Researcher: An aspartate on a strand, flanked by a helix and an acidic loop, marks this site on a putative gamma-glutamylcyclotransferase from an Acidobacteriota bacterium.

The target is MHVFTYGTLMEPAVMEVVTGRRFVSRPAVLRGYARFRIRGAVYPGIIATPGAVTEGAVYRDVDAVSAARLDTFEGETYDRVGLGIEVDAGSSASPPVRAEVYVITPSQRSRLSSDAWDPEQFRRQHLGAYLQRCAG

The starting minibinder, our lead for now, is MERELTREERRTLERGARAYIRRAARYYEAGDLERAKRYFRHLLTALALLNPGKRERYRELAENPRAAEELFRELEKAVREYRRRHR

Structure prediction before any mutation:
């Protein structure tokens, strides 16, 4: 399966720590979803939002064992769903590619704030500590 | 050549499968059939790897959108069996 990431898993080091494997990623775009901060967390969630665009990265050919590790890592906060994404959307329209995406669950939606989540701020301010927690 | 699952990989998939059926049962009981069926498909994917002799059947059921009613019937059976075992 392909996995579209828009939060902490966009960092290759996080993906590798969680799955125990290295995957090649490509820039990708998810239309119709907006990315927000989750209150009390350094990681984000997305919610269906007409007209919004979330930029992220797609990992290709993620095996089922790695998927099970990702599902365990994402826990009860998210559901994994299949959505259409645009890979390498820089120069021409491409047909949507189906990818698995972690979307905040109905029961956790109230934790989603109205503040946009900033991947550069996460990388700059939180990534080091986050990797320590993921590794052990 | 397809490689065999390691013991650790098998345990990972078994834990995943138990979580998938638990989540499917929870959504089914709440009336969220779309999410229940989604987790059942995740379960079938794991089962295909854990049980090679039934791999093609599990894969067909998980991936074929025209099998939607058959998927629902199999989900209902699996939820009833899960609940019976966890009373």
């Amino acid at each position: 399966m392909h996995v579209f990431t828009y939060g902490t898993l966009m960092e290759p080091a996080v993906m590798e720590v969680v799955t125990g494997r290295r995957f090649v990623s490509r820039p990708a775009v998810l239309r119709g979803y907006a990315r927000f901060r989750i209150r009390g967390a350094v990681y984000p969630g997305i919610i269906a939002t007409p007209g919004a665009v979330t930029e992220g990265a797609v990992y290709r050919d993620v095996d089922a064992v790695s998927a099970a590790r990702l599902d365990t890592f994402e826990g009860e906060t998210y559901d994994r769903v299949g959505l259409g994404i645009e890979v390498d959307a820089g120069s021409s329209a491409s047909p949507p590619v189906r990818a698995e995406v972690y979307v905040i669950t109905p029961s956790q939606r109230s934790r989603l704030s109205s503040d946009a989540w900033d991947p550069e701020q996460f990388r700059r301010q939180h990534l080091g500590a986050y990797l320590q927690r993921c590794a052990g | 050549m397809e490689r065999e699952l390691t013991r650790e990989e098998r345990r990972t998939l078994e834990r995943g499968a138990r979580a998938y059926i638990r989540r499917a049962a929870r959504y089914y009981e709440a009336g969220d059939l779309e999410r229940a069926k989604r987790y059942f498909r995740h379960l079938l994917t794991a089962l295909a790897l854990l049980n090679p002799g039934k791999r093609e059947r599990y894969r067909e059921l998980a991936e074929n959108p025209r099998a939607a009613e058959e998927l629902f019937r199999e989900l209902e059976k699996a939820v009833r069996e899960y609940r019976r075992r966890h009373r």

Modeller: That aspartate is the target's Asp79, met by the binder's Arg23, Tyr27, Arg35 and Tyr39. Every structure and outcome here is a model's prediction, not a measurement.

Researcher: Do phenylalanine in place of Arg23 and lysine in place of Arg38 weaken the binder?

Modeller: Yes, predicted binding is far weaker, with no reliable pose. Arg23 pairs with the target's Glu76 and Asp79 and hydrogen-bonds to the backbone of Gly75 and Tyr78. Phenylalanine can do neither, though the change at Arg38, which rests on target Val81, may contribute.

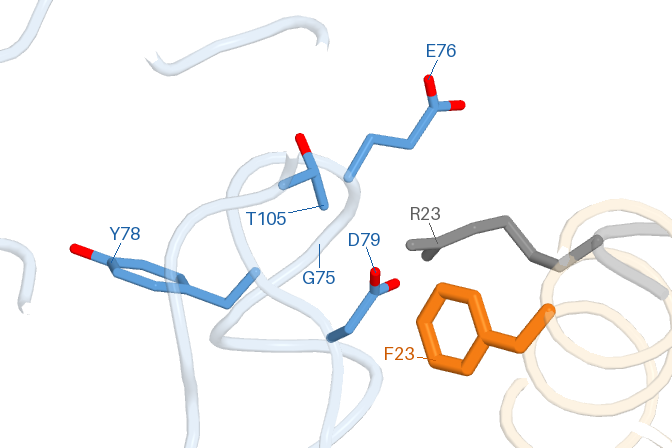
Phenylalanine in place of Arg23 near target Gly75, Glu76, Tyr78 and Asp79, with the old side chain gray, the new orange and the target blue. In every panel, a dashed line is a polar contact in that particular model; the text counts only contacts that most of the models share.

Researcher: Would you expect tyrosines in place of Glu9 and Arg26, with phenylalanine in place of Tyr27, to help?

Modeller: No, they should hinder engagement severely, and the model finds no convincing arrangement. Glu9's contact with target Val65 is disturbed, while the charge pairing with Glu76 and the hydroxyl bonding to Asp79 are both removed.

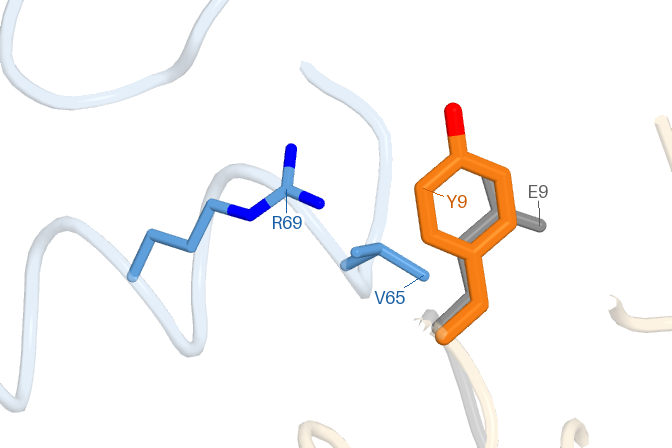
Tyrosine in place of Glu9, overlaid on the earlier pose, near target Val65 and Arg69.

Researcher: Estimate the effect of aspartate in place of Glu9 and arginine in place of Tyr20.

Modeller: They likely impair binding greatly, despite new salt bridges to the target's Arg69 and Asp71. Arg20 gives up tyrosine's hydrogen bond to Asp71 and sits near target Arg80, so repulsion may outweigh the gains.

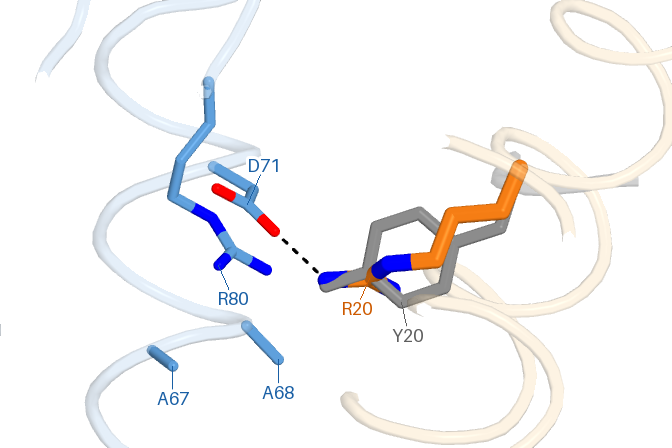
Arginine in place of Tyr20 near target Asp71 and Arg80.

Researcher: Isoleucine in place of Arg26 and lysine in place of Tyr27: better, worse or tie?

Modeller: Much worse, by prediction. Ile26 loses target Glu76, and Lys27 only grazes Asp79. Binder Arg22 picks up Glu76, but Arg23 loses its backbone bonds and its bridge to Asp79, suggesting that these neighbours support one another.

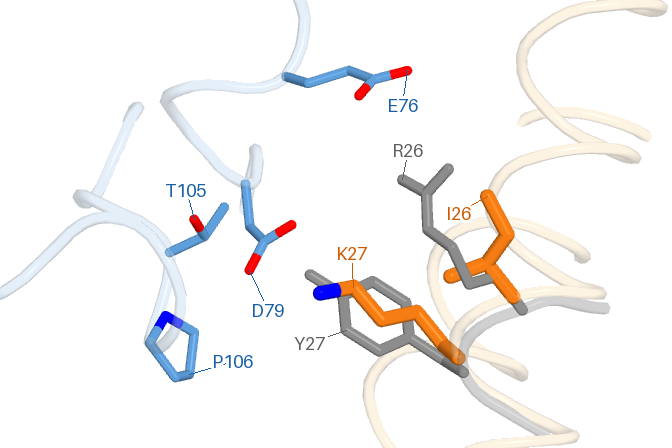
Lysine in place of Tyr27 and isoleucine in place of Arg26 near target Glu76 and Asp79.

Researcher: With alanine in place of Leu5 and tyrosine in place of Arg23, is binding more or less avid?

Modeller: Far less, it seems, and the modelled placement is uncertain. Leu5 only brushes target Val65, so I suspect the loss of Arg23's charge beside the acidic loop.

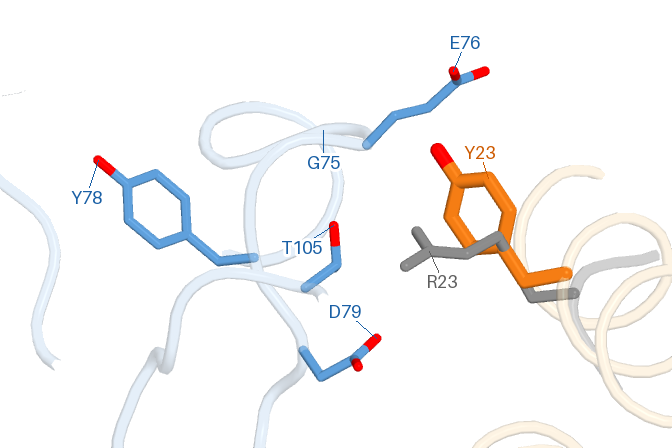
Tyrosine in place of Arg23 near target Glu76 and Asp79.

Researcher: Where does a variant with arginine in place of Glu9, phenylalanine in place of Tyr27 and glutamate in place of Arg35 stand?

Modeller: Far behind the current lead in the predictions, without a dependable pose. Target Asp79 loses a hydrogen-bond donor and a positive partner, and Glu35 would probably repel it.

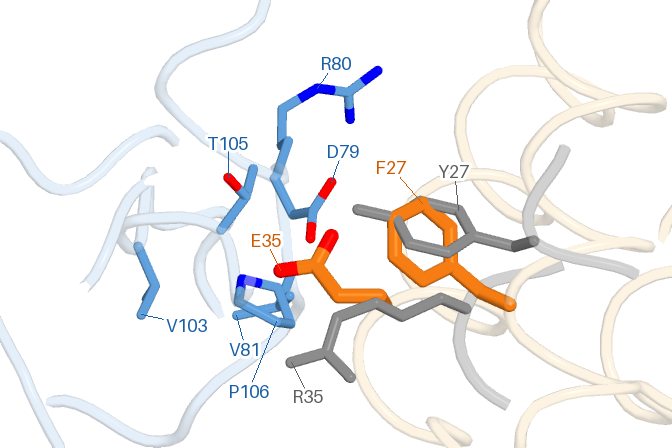
Phenylalanine in place of Tyr27 and glutamate in place of Arg35, overlaid on the earlier pose, near target Asp79 and Pro106.

Researcher: Do arginine in place of Glu9 and methionine in place of Tyr20 make a weaker binder?

Modeller: Yes, much weaker as modelled, with no settled complex. Methionine cannot replace tyrosine's hydrogen bond to target Asp71, and Arg9 might repel target Arg69.

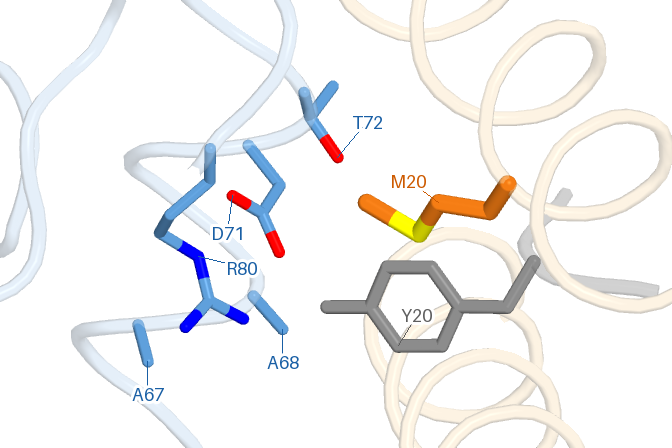
Methionine in place of Tyr20 near target Asp71 and Arg80.

Researcher: Should proline in place of Glu8 and tryptophan in place of Tyr27 help engagement?

Modeller: No, they are expected to hinder it. Proline forfeits the salt bridge to target Arg69, and tryptophan lies against Pro106 instead of bonding to Asp79. Either loss could matter.

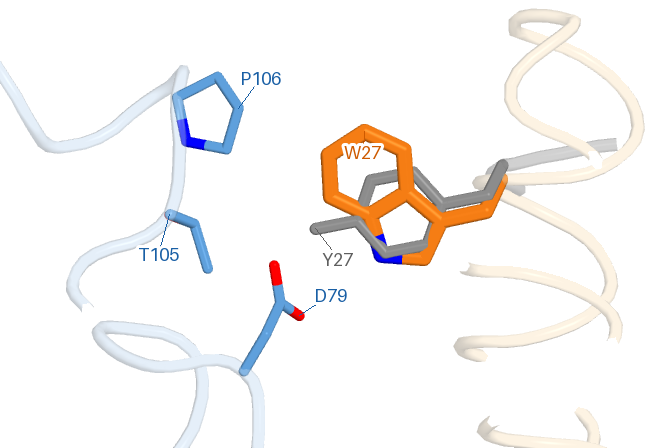
Tryptophan in place of Tyr27 near target Asp79 and Pro106.

Researcher: What is your estimate for phenylalanine in place of Leu13, tyrosine in place of Arg23 and glutamate in place of Tyr39?

Modeller: They likely impair binding badly, and no trustworthy pose emerges. Two partners of target Asp79 go, one becoming a like charge. Phenylalanine may also crowd the target's Ala64 and Val65, where leucine fits.

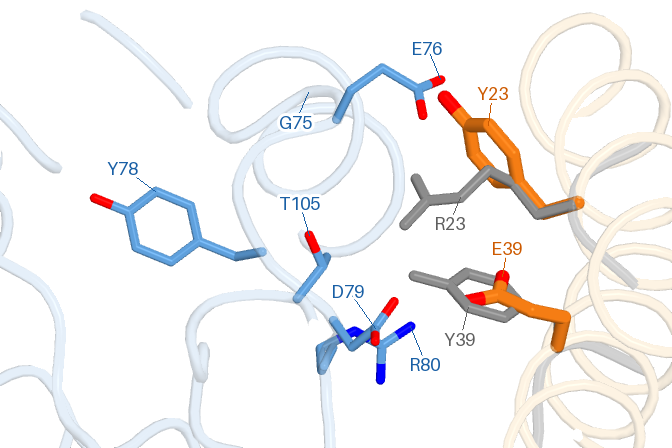
Tyrosine in place of Arg23 and glutamate in place of Tyr39, overlaid on the earlier pose, near target Glu76, Asp79 and Arg80.

Researcher: How would you tag isoleucine in place of Tyr20, lysine in place of Arg35 and tryptophan in place of Tyr39?

Modeller: Far worse, as computed, with the docking unresolved. Lysine keeps the charge, but the hydroxyls bonding to target Asp71 and Asp79 both disappear, a plausible cause.

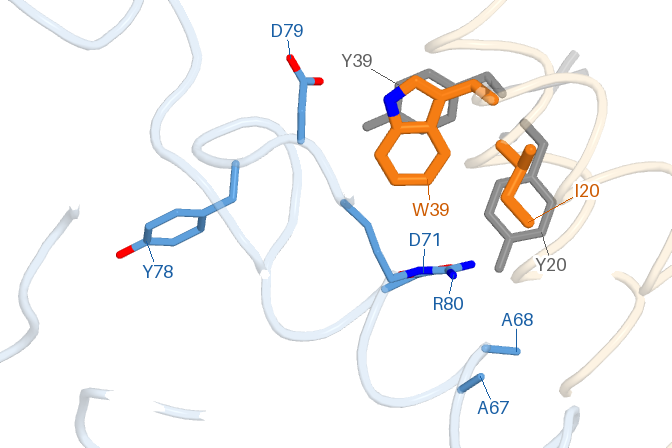
Tryptophan in place of Tyr39 and isoleucine in place of Tyr20 near target Asp71 and Asp79.

Researcher: After methionine in place of Thr12, glutamine in place of Arg23 and glutamate in place of Leu49, is binding more or less avid?

Modeller: Less, the model suggests. Met12 extends from target Val65 to Ala68 and Arg69, and Glu49 rests on Ala64. But Gln23 merely skims Glu76, and losing arginine's network probably costs more than that packing returns.

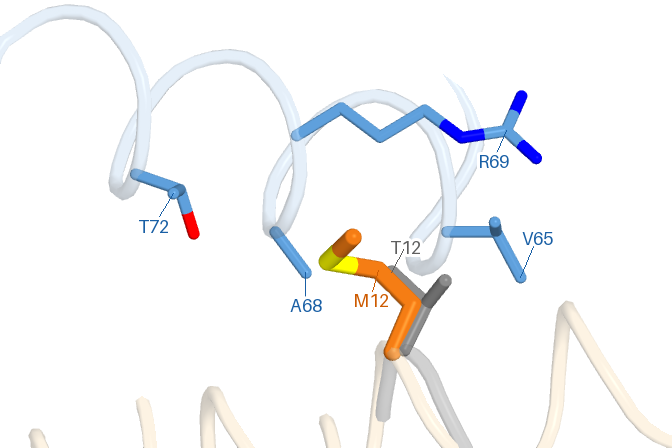
Methionine in place of Thr12 near target Val65, Ala68 and Arg69.

Researcher: Where do aspartate in place of Glu8 and histidine in place of Phe72 leave us?

Modeller: Ahead in predicted binding, so both carry forward. The shorter acid keeps its bridge to target Arg69, and binder Thr12 gains Ala68, perhaps through a closer fit. Position 72 has no lasting target contact either way, and neither mutation can be credited alone.

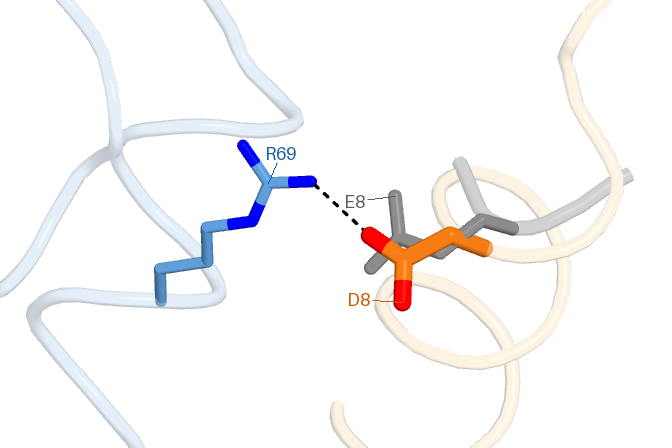
Aspartate in place of Glu8 near target Arg69.

Researcher: Do serine in place of Arg23, phenylalanine in place of Tyr27 and tyrosine in place of Arg35 weaken the current lead?

Modeller: Yes, drastically in the prediction, which offers no credible pose. Target Asp79 loses both salt bridges and a hydrogen bond, and serine is probably too short to reach the loop's backbone.

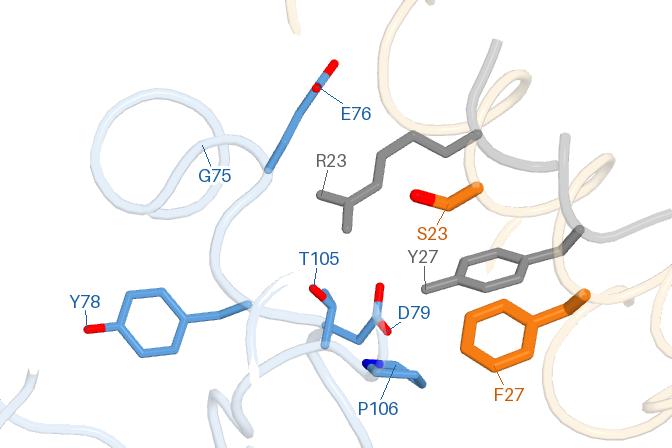
Serine in place of Arg23 and phenylalanine in place of Tyr27 near target Gly75, Tyr78 and Asp79.

Researcher: Would arginine in place of His42, lysine in place of Leu43 and glutamate in place of Arg66 help?

Modeller: No, predicted engagement is about the same, so the current lead stays. Arg42 bonds to target Arg80's backbone and pairs with Glu100, but Arg80's nearby positive charge may cancel that benefit. The other two positions make no stable target contact.

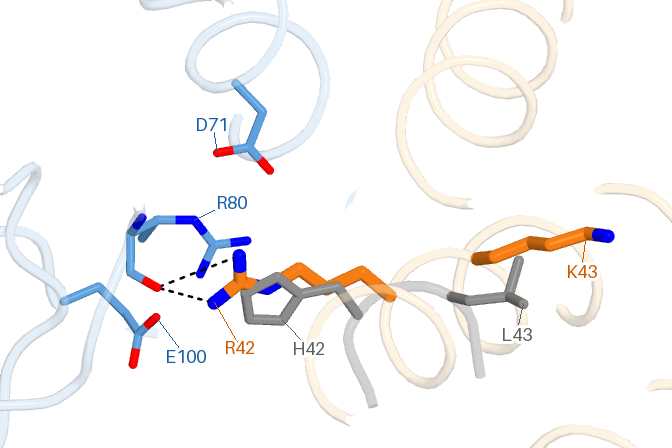
Arginine in place of His42 and lysine in place of Leu43 near target Arg80 and Glu100.

Researcher: Estimate the effect of leucine in place of Glu9, lysine in place of Arg22 and valine in place of Tyr27.

Modeller: They likely impair binding sharply, leaving the pose in doubt. In the current lead, these residues bond to the target's Arg21, Glu76 and Asp79 respectively. Only lysine could preserve its interaction.

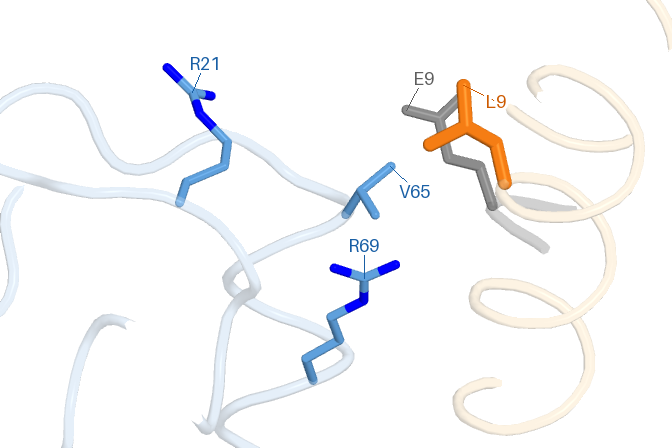
Leucine in place of Glu9 near target Arg21, Val65 and Arg69.

Researcher: Isoleucine in place of Thr12, aspartate in place of Glu29 and threonine in place of Arg38: better, worse or tie?

Modeller: Better, by prediction, and all three are kept. Ile12 adds target Arg69 to its contacts with Val65 and Ala68, plausibly suiting that largely nonpolar patch. Thr38 still covers Val81, while binder Tyr39 and His42 gain hydrogen bonds to target Arg80's backbone. Asp29 has no persistent target contact, and the individual contributions remain unknown.

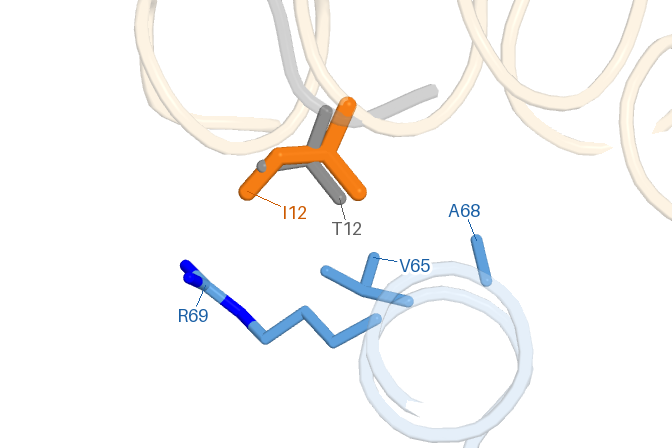
Isoleucine in place of Thr12 near target Val65, Ala68 and Arg69.

Researcher: Which design is best overall?

Modeller: That one, with Asp8, Ile12, Asp29, Thr38 and His72. It has a confidently modelled interface and is predicted to bind far better than the start.

Its sequence is MERELTRDERRILERGARAYIRRAARYYDAGDLERAKTYFRHLLTALALLNPGKRERYRELAENPRAAEELHRELEKAVREYRRRHR

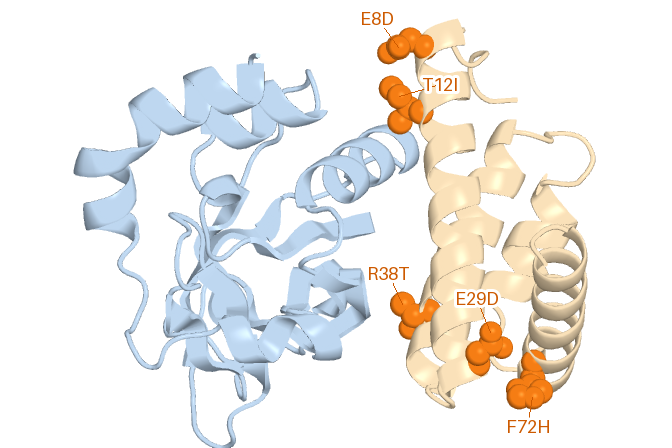
The final complex, with the target pale blue, the binder pale orange and side chains differing from the start as orange spheres.

Researcher: What does this target want from a binder?

Modeller: Mutations came in groups, so single-position advice is inference. The predictions favor arginines at binder positions 22, 23, 26 and 35 facing the target's Glu76 and Asp79, and tyrosines at 20, 27 and 39 bonding to Asp71 and Asp79. Along the target's helix, they favor an acid at binder position 8 for Arg69, with Glu9, Ile12 and Leu13 against Val65. On its strand, the binder's Thr38 suffices for Val81, and His42 bonds to Arg80's backbone. They argue against replacing Arg23, removing those tyrosine hydroxyls or placing acids beside Asp79, and extra positive charge near target Arg80 brings no predicted gain.